# Reviewing a minibinder against a Streptomyces primase/polymerase protein

The starting design is an 82-residue helical minibinder that lays its second and third helices against the DNA primase/polymerase bifunctional N-terminal domain-containing protein of Streptomyces sp. NHF165.

Target: MLPTVLSMVLPVPVTASPPALSAGACWLAYSTATPIAVVHAWIRHGVAEVRVPESWAVAEADLVESLHALPLLARARREGPVLIHPESQRAWWLVPASAGHHLADLRRVNVRECGATLLCPAPASYGRGRLWLENPDGSGRLTDPVALGAALSGRLRLPARSAAEGSRA

Starting binder: MSEADRVKKKAEKEVKAIRKILKKMPPEEAEKYEAYFEFFDEVADSDDDDDDEEDAKAKIYLLKVVLKILQIQHAMLISRLQ

Here is the predicted structure of the unmutated complex.
């Protein structure tokens, strides 16, 4: 079972204008008031400004802190879509619209709600240094904000070896 | 060789290439990349941890993510040096 990294990272970021949208791309574009404009921007520019709808929100956090959190969330199957921009060291987690309540105590997390914009490529695509670590898949699954808050709070530092055993004791 | 070792070796090559470019840049620019190098070292060192199947899968996943990030950073740095 060879790693699928090459298949996940399709040819150079400037490519991939398939005739049909993936389920994730469709879900993301149709979350907005202007899905045609979003798809057109993806085709022409590789990225689109996606206006955050009322149905979800975006938790903006530090990328390295998010990389520590992601395997913990994935192991618990609590992760939803995560966009990253390594050059700016930013990560954006798609979360339920009510997530601000659960994340308010984290000073280094900014929750962006309806009306804000998220600059992103289509799912499974790369554009302007941005890529989805966890793609929208069309299901509408979002990151659990309680779990995200716990993982980002710093209580779960570094490899969860000890945390996994400690939490069970 | 394990899949983790293969991914780790690729990441080491990326780090070396990035460090060569960073030597030509101001120190404050180079510091932006140290967080990624430190994170990579932490993940790579956890190879000596045990034994849990889920921890091993998570480690490989994280190594692949770091490799992808390093490749992006490398390409961006090359573009800047034009």
């Amino acid at each position: 079972m060879l790693p699928t990294v090459l298949s996940m990272v399709l040819p150079v970021p400037v490519t991939a204008s398939p005739p049909a949208l993936s389920a994730g791309a469709c879900w993301l574009a149709y979350s907005t008031a202007t899905p045609i404009a979003v798809v057109h921007a993806w085709i022409r520019h590789g990225v689109a400004e996606v206006r955050v709808p009322e149905s979800w929100a975006v938790a903006e956090a530090d990328l390295v802190e998010s990389l520590h959190a992601l395997p913990l969330l994935a192991r618990a199957r609590r992760e939803g879509p995560v966009l990253i921009h390594p050059e700016s060291q930013r990560a954006w987690w798609l979360v339920p619209a009510s997530a601000g309540h659960h994340l308010a105590d984290l000073r280094r997390v900014n929750v962006r709600e309806c009306g804000a914009t998220l600059l992103c490529p289509a799912p499974a695509s790369y554009g302007r240094g941005r890529l989805w670590l966890e793609n929208p898949d069309g299901s509408g699954r979002l990151t659990d904000p309680v779990a995200l808050g716990a993982a980002l709070s710093g209580r779960l530092r570094l490899p969860a070896r000890s945390a996994a055993e400690g939490s069970r004791a | 060789m394990s899949e983790a070792d293969r991914v780790k070796k690729k990441a080491e090559k990326e780090v070396k290439a990035i460090r060569k470019i960073l030597k030509k840049m101001p120190p404050e620019e180079a510091e932006k990349y140290e967080a990624y190098f430190e994170f990579f070292d932490e993940v790579a060192d956890s190879d000596d941890d045990d034994d849990d199947e889920e921890d091993a899968k998570a480690k490989i996943y994280l190594l692949k993510v770091v490799l992808k990030i390093l490749q992006i950073q490398h390409a961006m740095l090359i573009s800047r040096l034009q």

From helix 2, binder Y36 and F39 cover the target helix bearing V64, L67 and H68. Helix 3 runs from target R75, across P71, to the strand residues L131 and L133 and on to E87. All structures are modelled, and each effect on binding is a computational judgment rather than a measurement.

## R6M+R80M

The R6M+R80M variant is predicted to lose much of its affinity. Binder R6, in helix 1, has no stable target contact, while R80, late in helix 3, forms a salt bridge with target E87. Methionine cannot supply that charge, and the candidate finds no reliable placement.

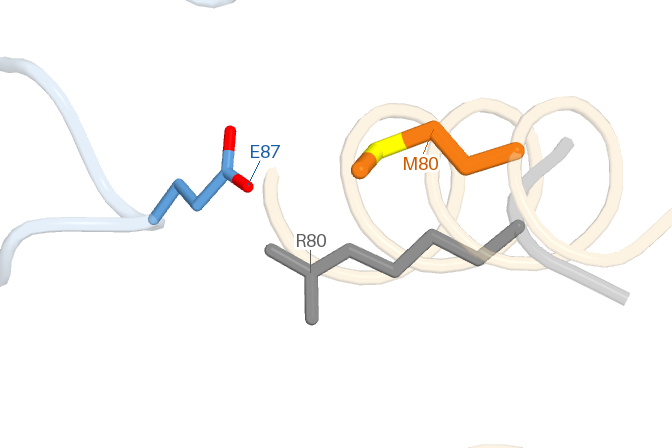
R80M beside target E87, overlaid on the earlier pose, with the old side chain gray, the new one orange and target residues blue. Throughout, dashed lines are the polar contacts of just the one model drawn; the text counts only contacts that most of the models share.

## R80S

Set against the starting design, R80S is a far weaker binder in the model. It too fails to dock convincingly. Changing R80 alone is therefore enough, suggesting that this design depends on the E87 salt bridge.

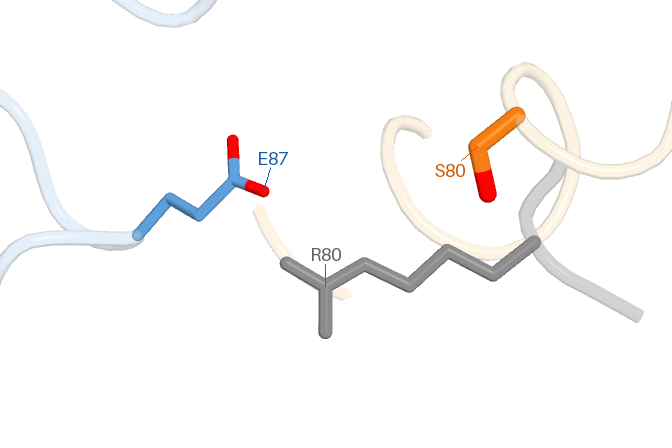
R80S beside target E87.

## V65K+Q71R

V65K+Q71R boosts predicted affinity. Binder V65, midway along helix 3, rests on target L133. Lysine keeps that contact and, as the pose shifts, adds packing against L70, a hydrogen bond to the L133 backbone and a salt bridge with E134. Binder position 71 has no lasting contact either way, so lysine is the likelier contributor, though it is not isolated. This candidate becomes the current lead.

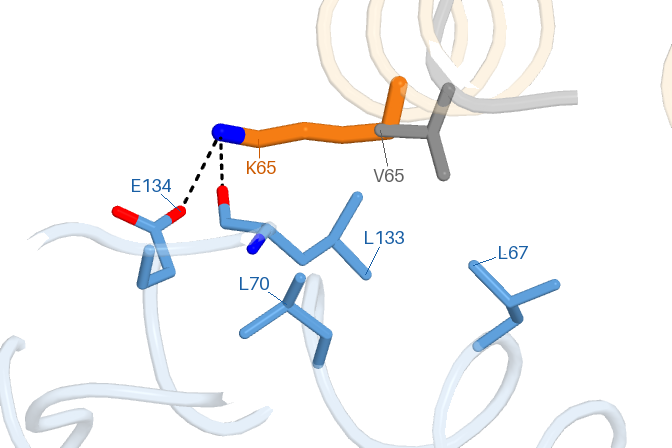
V65K among target L67, L70, L133 and E134.

## A58I

The A58I variant gains computed affinity. Alanine, early in helix 3, only grazes target P71 and L158, whereas isoleucine sits against P71 and R75, probably filling spare room. The binder resettles, bringing its A35 onto target V64, and A58I is carried forward.

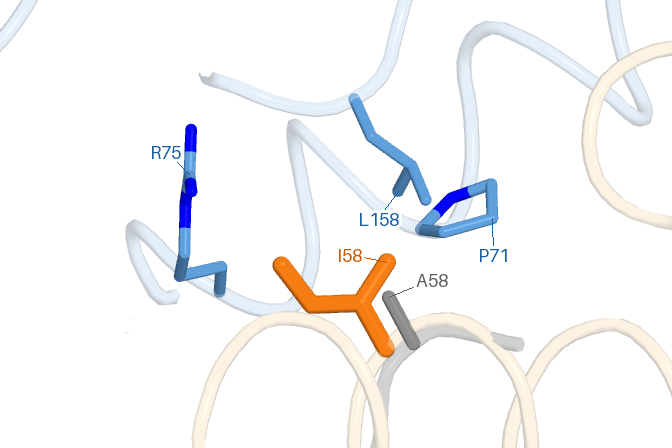
A58I with target P71, R75 and L158.

## M76E+I78V

M76E+I78V is predicted to bind about as well as the current lead. In helix 3, binder M76 leans on target Y126. Glutamate hydrogen-bonds to it instead but lies near the like-charged E87, and these effects may cancel. Binder position 78 stays off the interface. Neither substitution is kept.

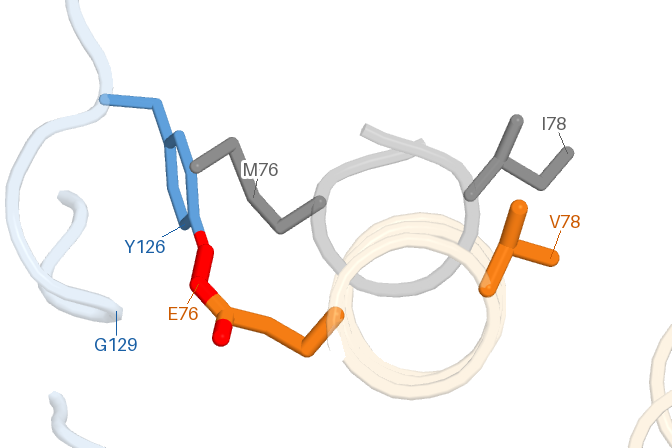
M76E+I78V with target Y126 and G129.

## V43M+K65V

V43M+K65V severely compromises modelled affinity. No dependable pose remains. Valine cannot make binder K65's bonds to target L133 and E134, but the starting design docks with V65, so the change at V43, a helix 2 residue without a regular target contact, may share the blame. The pair is dropped.

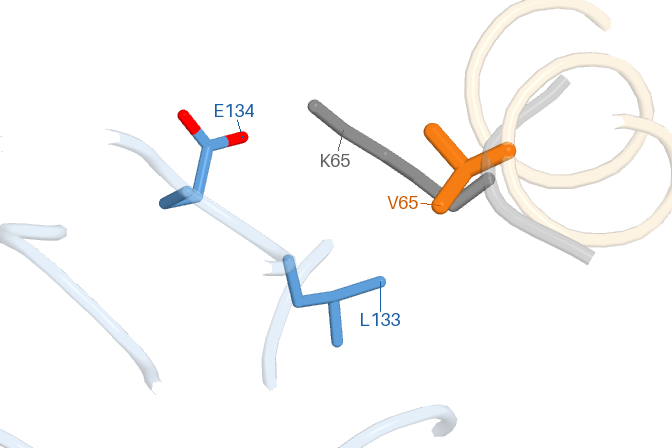
K65V beside target L133 and E134, overlaid on the earlier pose.

## D55P+I58V

The D55P+I58V variant loses considerable predicted affinity. The shorter valine keeps target R75 but gives up P71. Binder D55 only brushes R75 and L158 here, and proline loses even that and may distort helix 3. Either substitution could be responsible, and both are discarded.

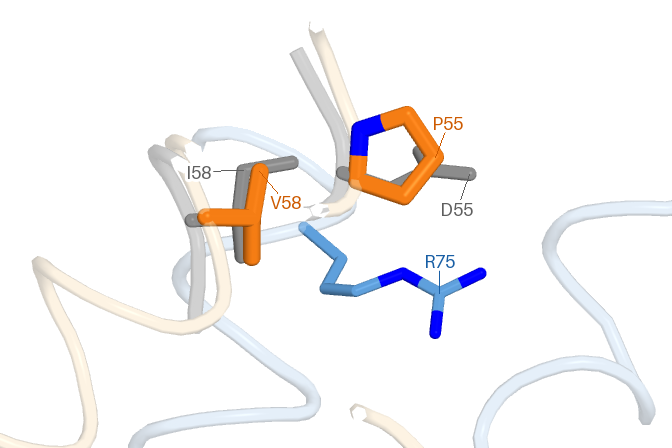
I58V and D55P near target R75, with the old binder overlaid on the new pose.

## D48L

Against the current lead, D48L is computed to be an equivalent binder. This loop position goes from no persistent contact to resting on target L158. The pose moves, trading contacts elsewhere, which may offset any benefit. D48 stays.

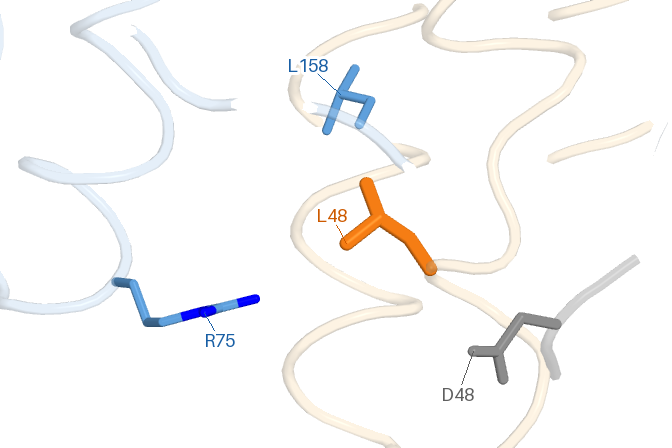
D48L with target R75 and L158, with the old binder overlaid on the new pose.

## M76Y

M76Y raises predicted affinity. The side chain moves from target Y126 to lie against E87, where a broad, uncharged ring plausibly suits better than the glutamate tried earlier. The accompanying shift also brings binder K32 and Y36 into contact with target Q89. The current lead now includes Y76.

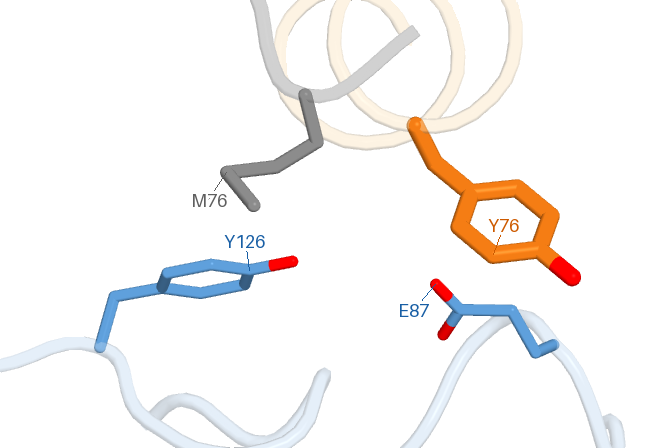
M76Y with target E87 and Y126.

## D55Q+K65A

The D55Q+K65A variant is expected to lose a great deal of affinity. In the current lead, binder D55 forms a salt bridge with target R75, which glutamine hardly reaches. Alanine at 65 still touches target L133 but loses the backbone hydrogen bond and the E134 salt bridge. These losses likely matter, though their shares cannot be separated. The pair is rejected.

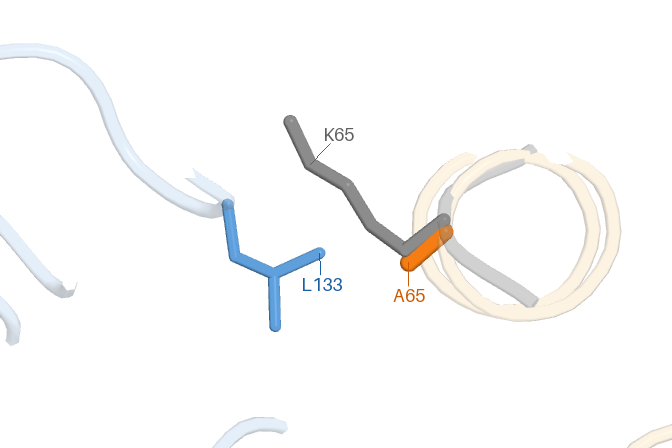
K65A beside target L133, with the old binder overlaid on the new pose.

## I58T+Q73E

I58T+Q73E is a much weaker binder than the current lead, as modelled. Binder I58 now lies against target A74 and R75, and the smaller, polar threonine leaves both for L158. Position 73 in helix 3 still touches target P86, but glutamate puts a charge against that nonpolar ring. Both changes could hurt, and neither is retained.

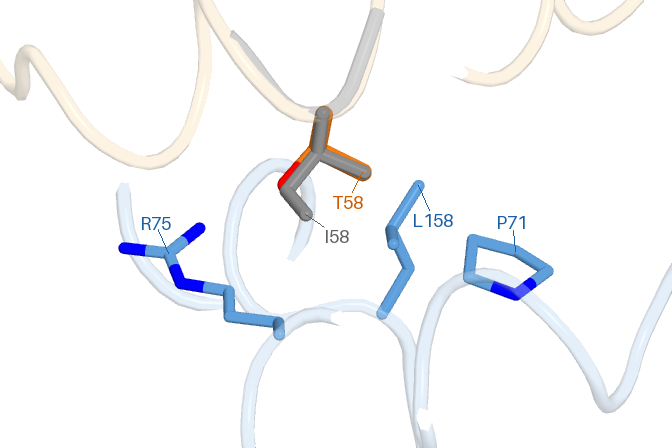
I58T with target P71, R75 and L158, with the old binder overlaid on the new pose.

## Y36N

Y36N sharply compromises predicted affinity. Binder Y36 spans target L63, V64, P86 and Q89 and hydrogen-bonds to the P86 backbone. Asparagine just skims V64 and Q89, apparently too small and polar for this largely hydrophobic patch. Tyrosine stays.

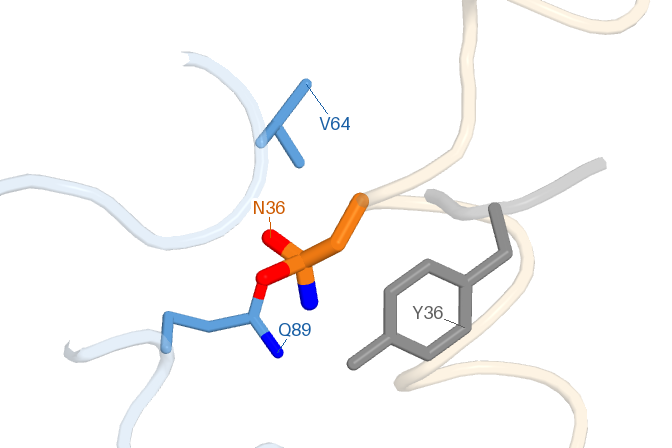
Y36N near target V64 and Q89, with the old binder overlaid on the new pose.

## L62K

The L62K variant suffers a large computed loss of affinity. Both side chains contact target P71 from helix 3, so the local contact does not explain it. A charge may be poorly accommodated here: the binder shifts, and its A35 and Y36 lose target V64. Leucine is retained.

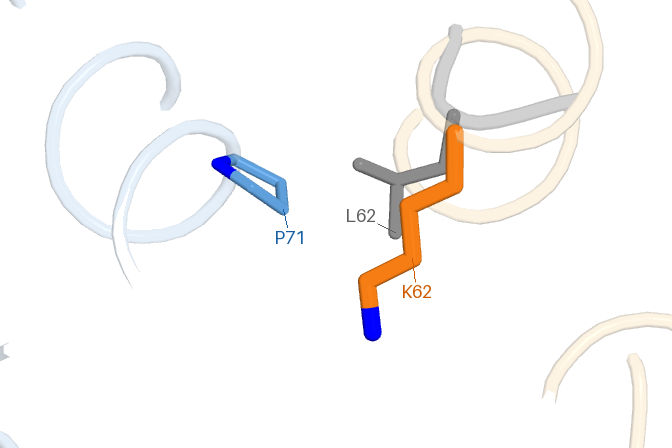
L62K beside target P71, with the old binder overlaid on the new pose.

## A35P+I69V

Set against the current lead, A35P+I69V is predicted to be a stronger binder. In helix 2, proline touches target V64 as alanine does. In helix 3, valine keeps target L67 and P86 but releases I84 and L133. Binder I72 gains P86, while Y36 loses its hydrogen bond there. These contacts do not readily explain the improvement. Both substitutions are carried forward.

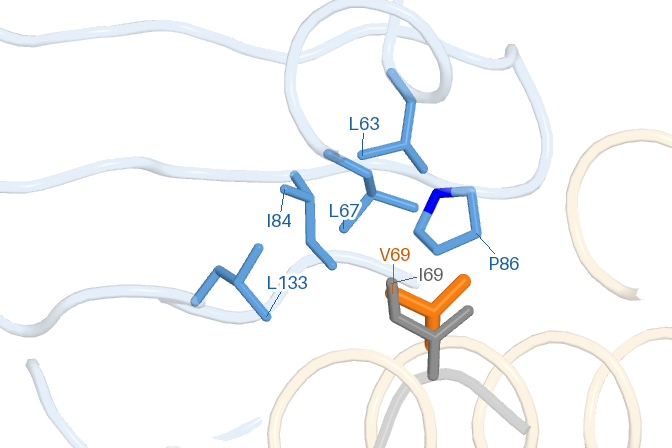
I69V among target L63, L67, I84, P86 and L133.

## Y36F

Y36F lowers modelled affinity. Phenylalanine keeps target V64 and L67 but no longer reaches L63. Since binder Y36 makes no hydrogen bond to the target in the current lead, the hydroxyl may contribute through reach or ring positioning. Y36 is kept.

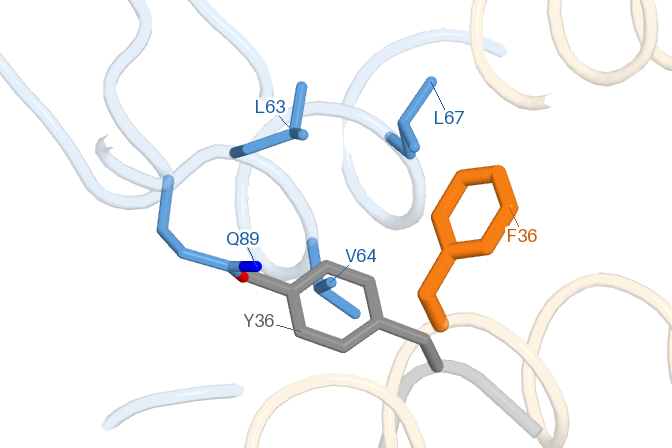
Y36F with target L63, V64, L67 and Q89.

## The resulting design

The best design is A35P+A58I+V65K+I69V+Q71R+M76Y. It is predicted to bind far better than the start, with a confidently modelled interface.

Final binder: MSEADRVKKKAEKEVKAIRKILKKMPPEEAEKYEPYFEFFDEVADSDDDDDDEEDAKIKIYLLKKVLKVLRIQHAYLISRLQ

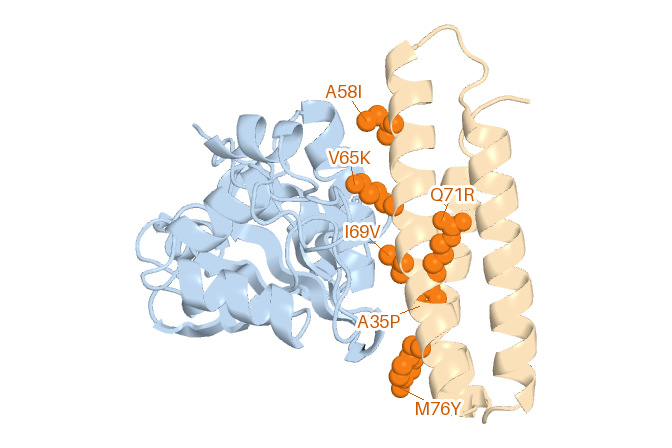
The final complex, with the target pale blue, the binder pale orange and substituted side chains as orange spheres.

## What the target wants

The predictions favor a hydrophobic center on the binder: tyrosine at 36 and phenylalanine at 39 over the target's L63–H68 stretch, isoleucine at 58 against A74 and R75, and leucine at 62 on P71. Binder V69 and I72 cover target P86, and tyrosine at 76 suits E87.

Around that center they favor complementary charges, with binder K65 reaching target E134 and the L133 backbone, and D55 facing R75, although neither is tested alone. Binder R80 is important at the start and worth keeping, even though its salt bridge is not part of the final interface.

They argue against shrinking 36, placing lysine at 62 and, less certainly, shortening 58 or 65. Extra contacts alone are a poor guide: leucine at 48 adds one without predicted benefit, while the pair containing V69 improves despite giving several up.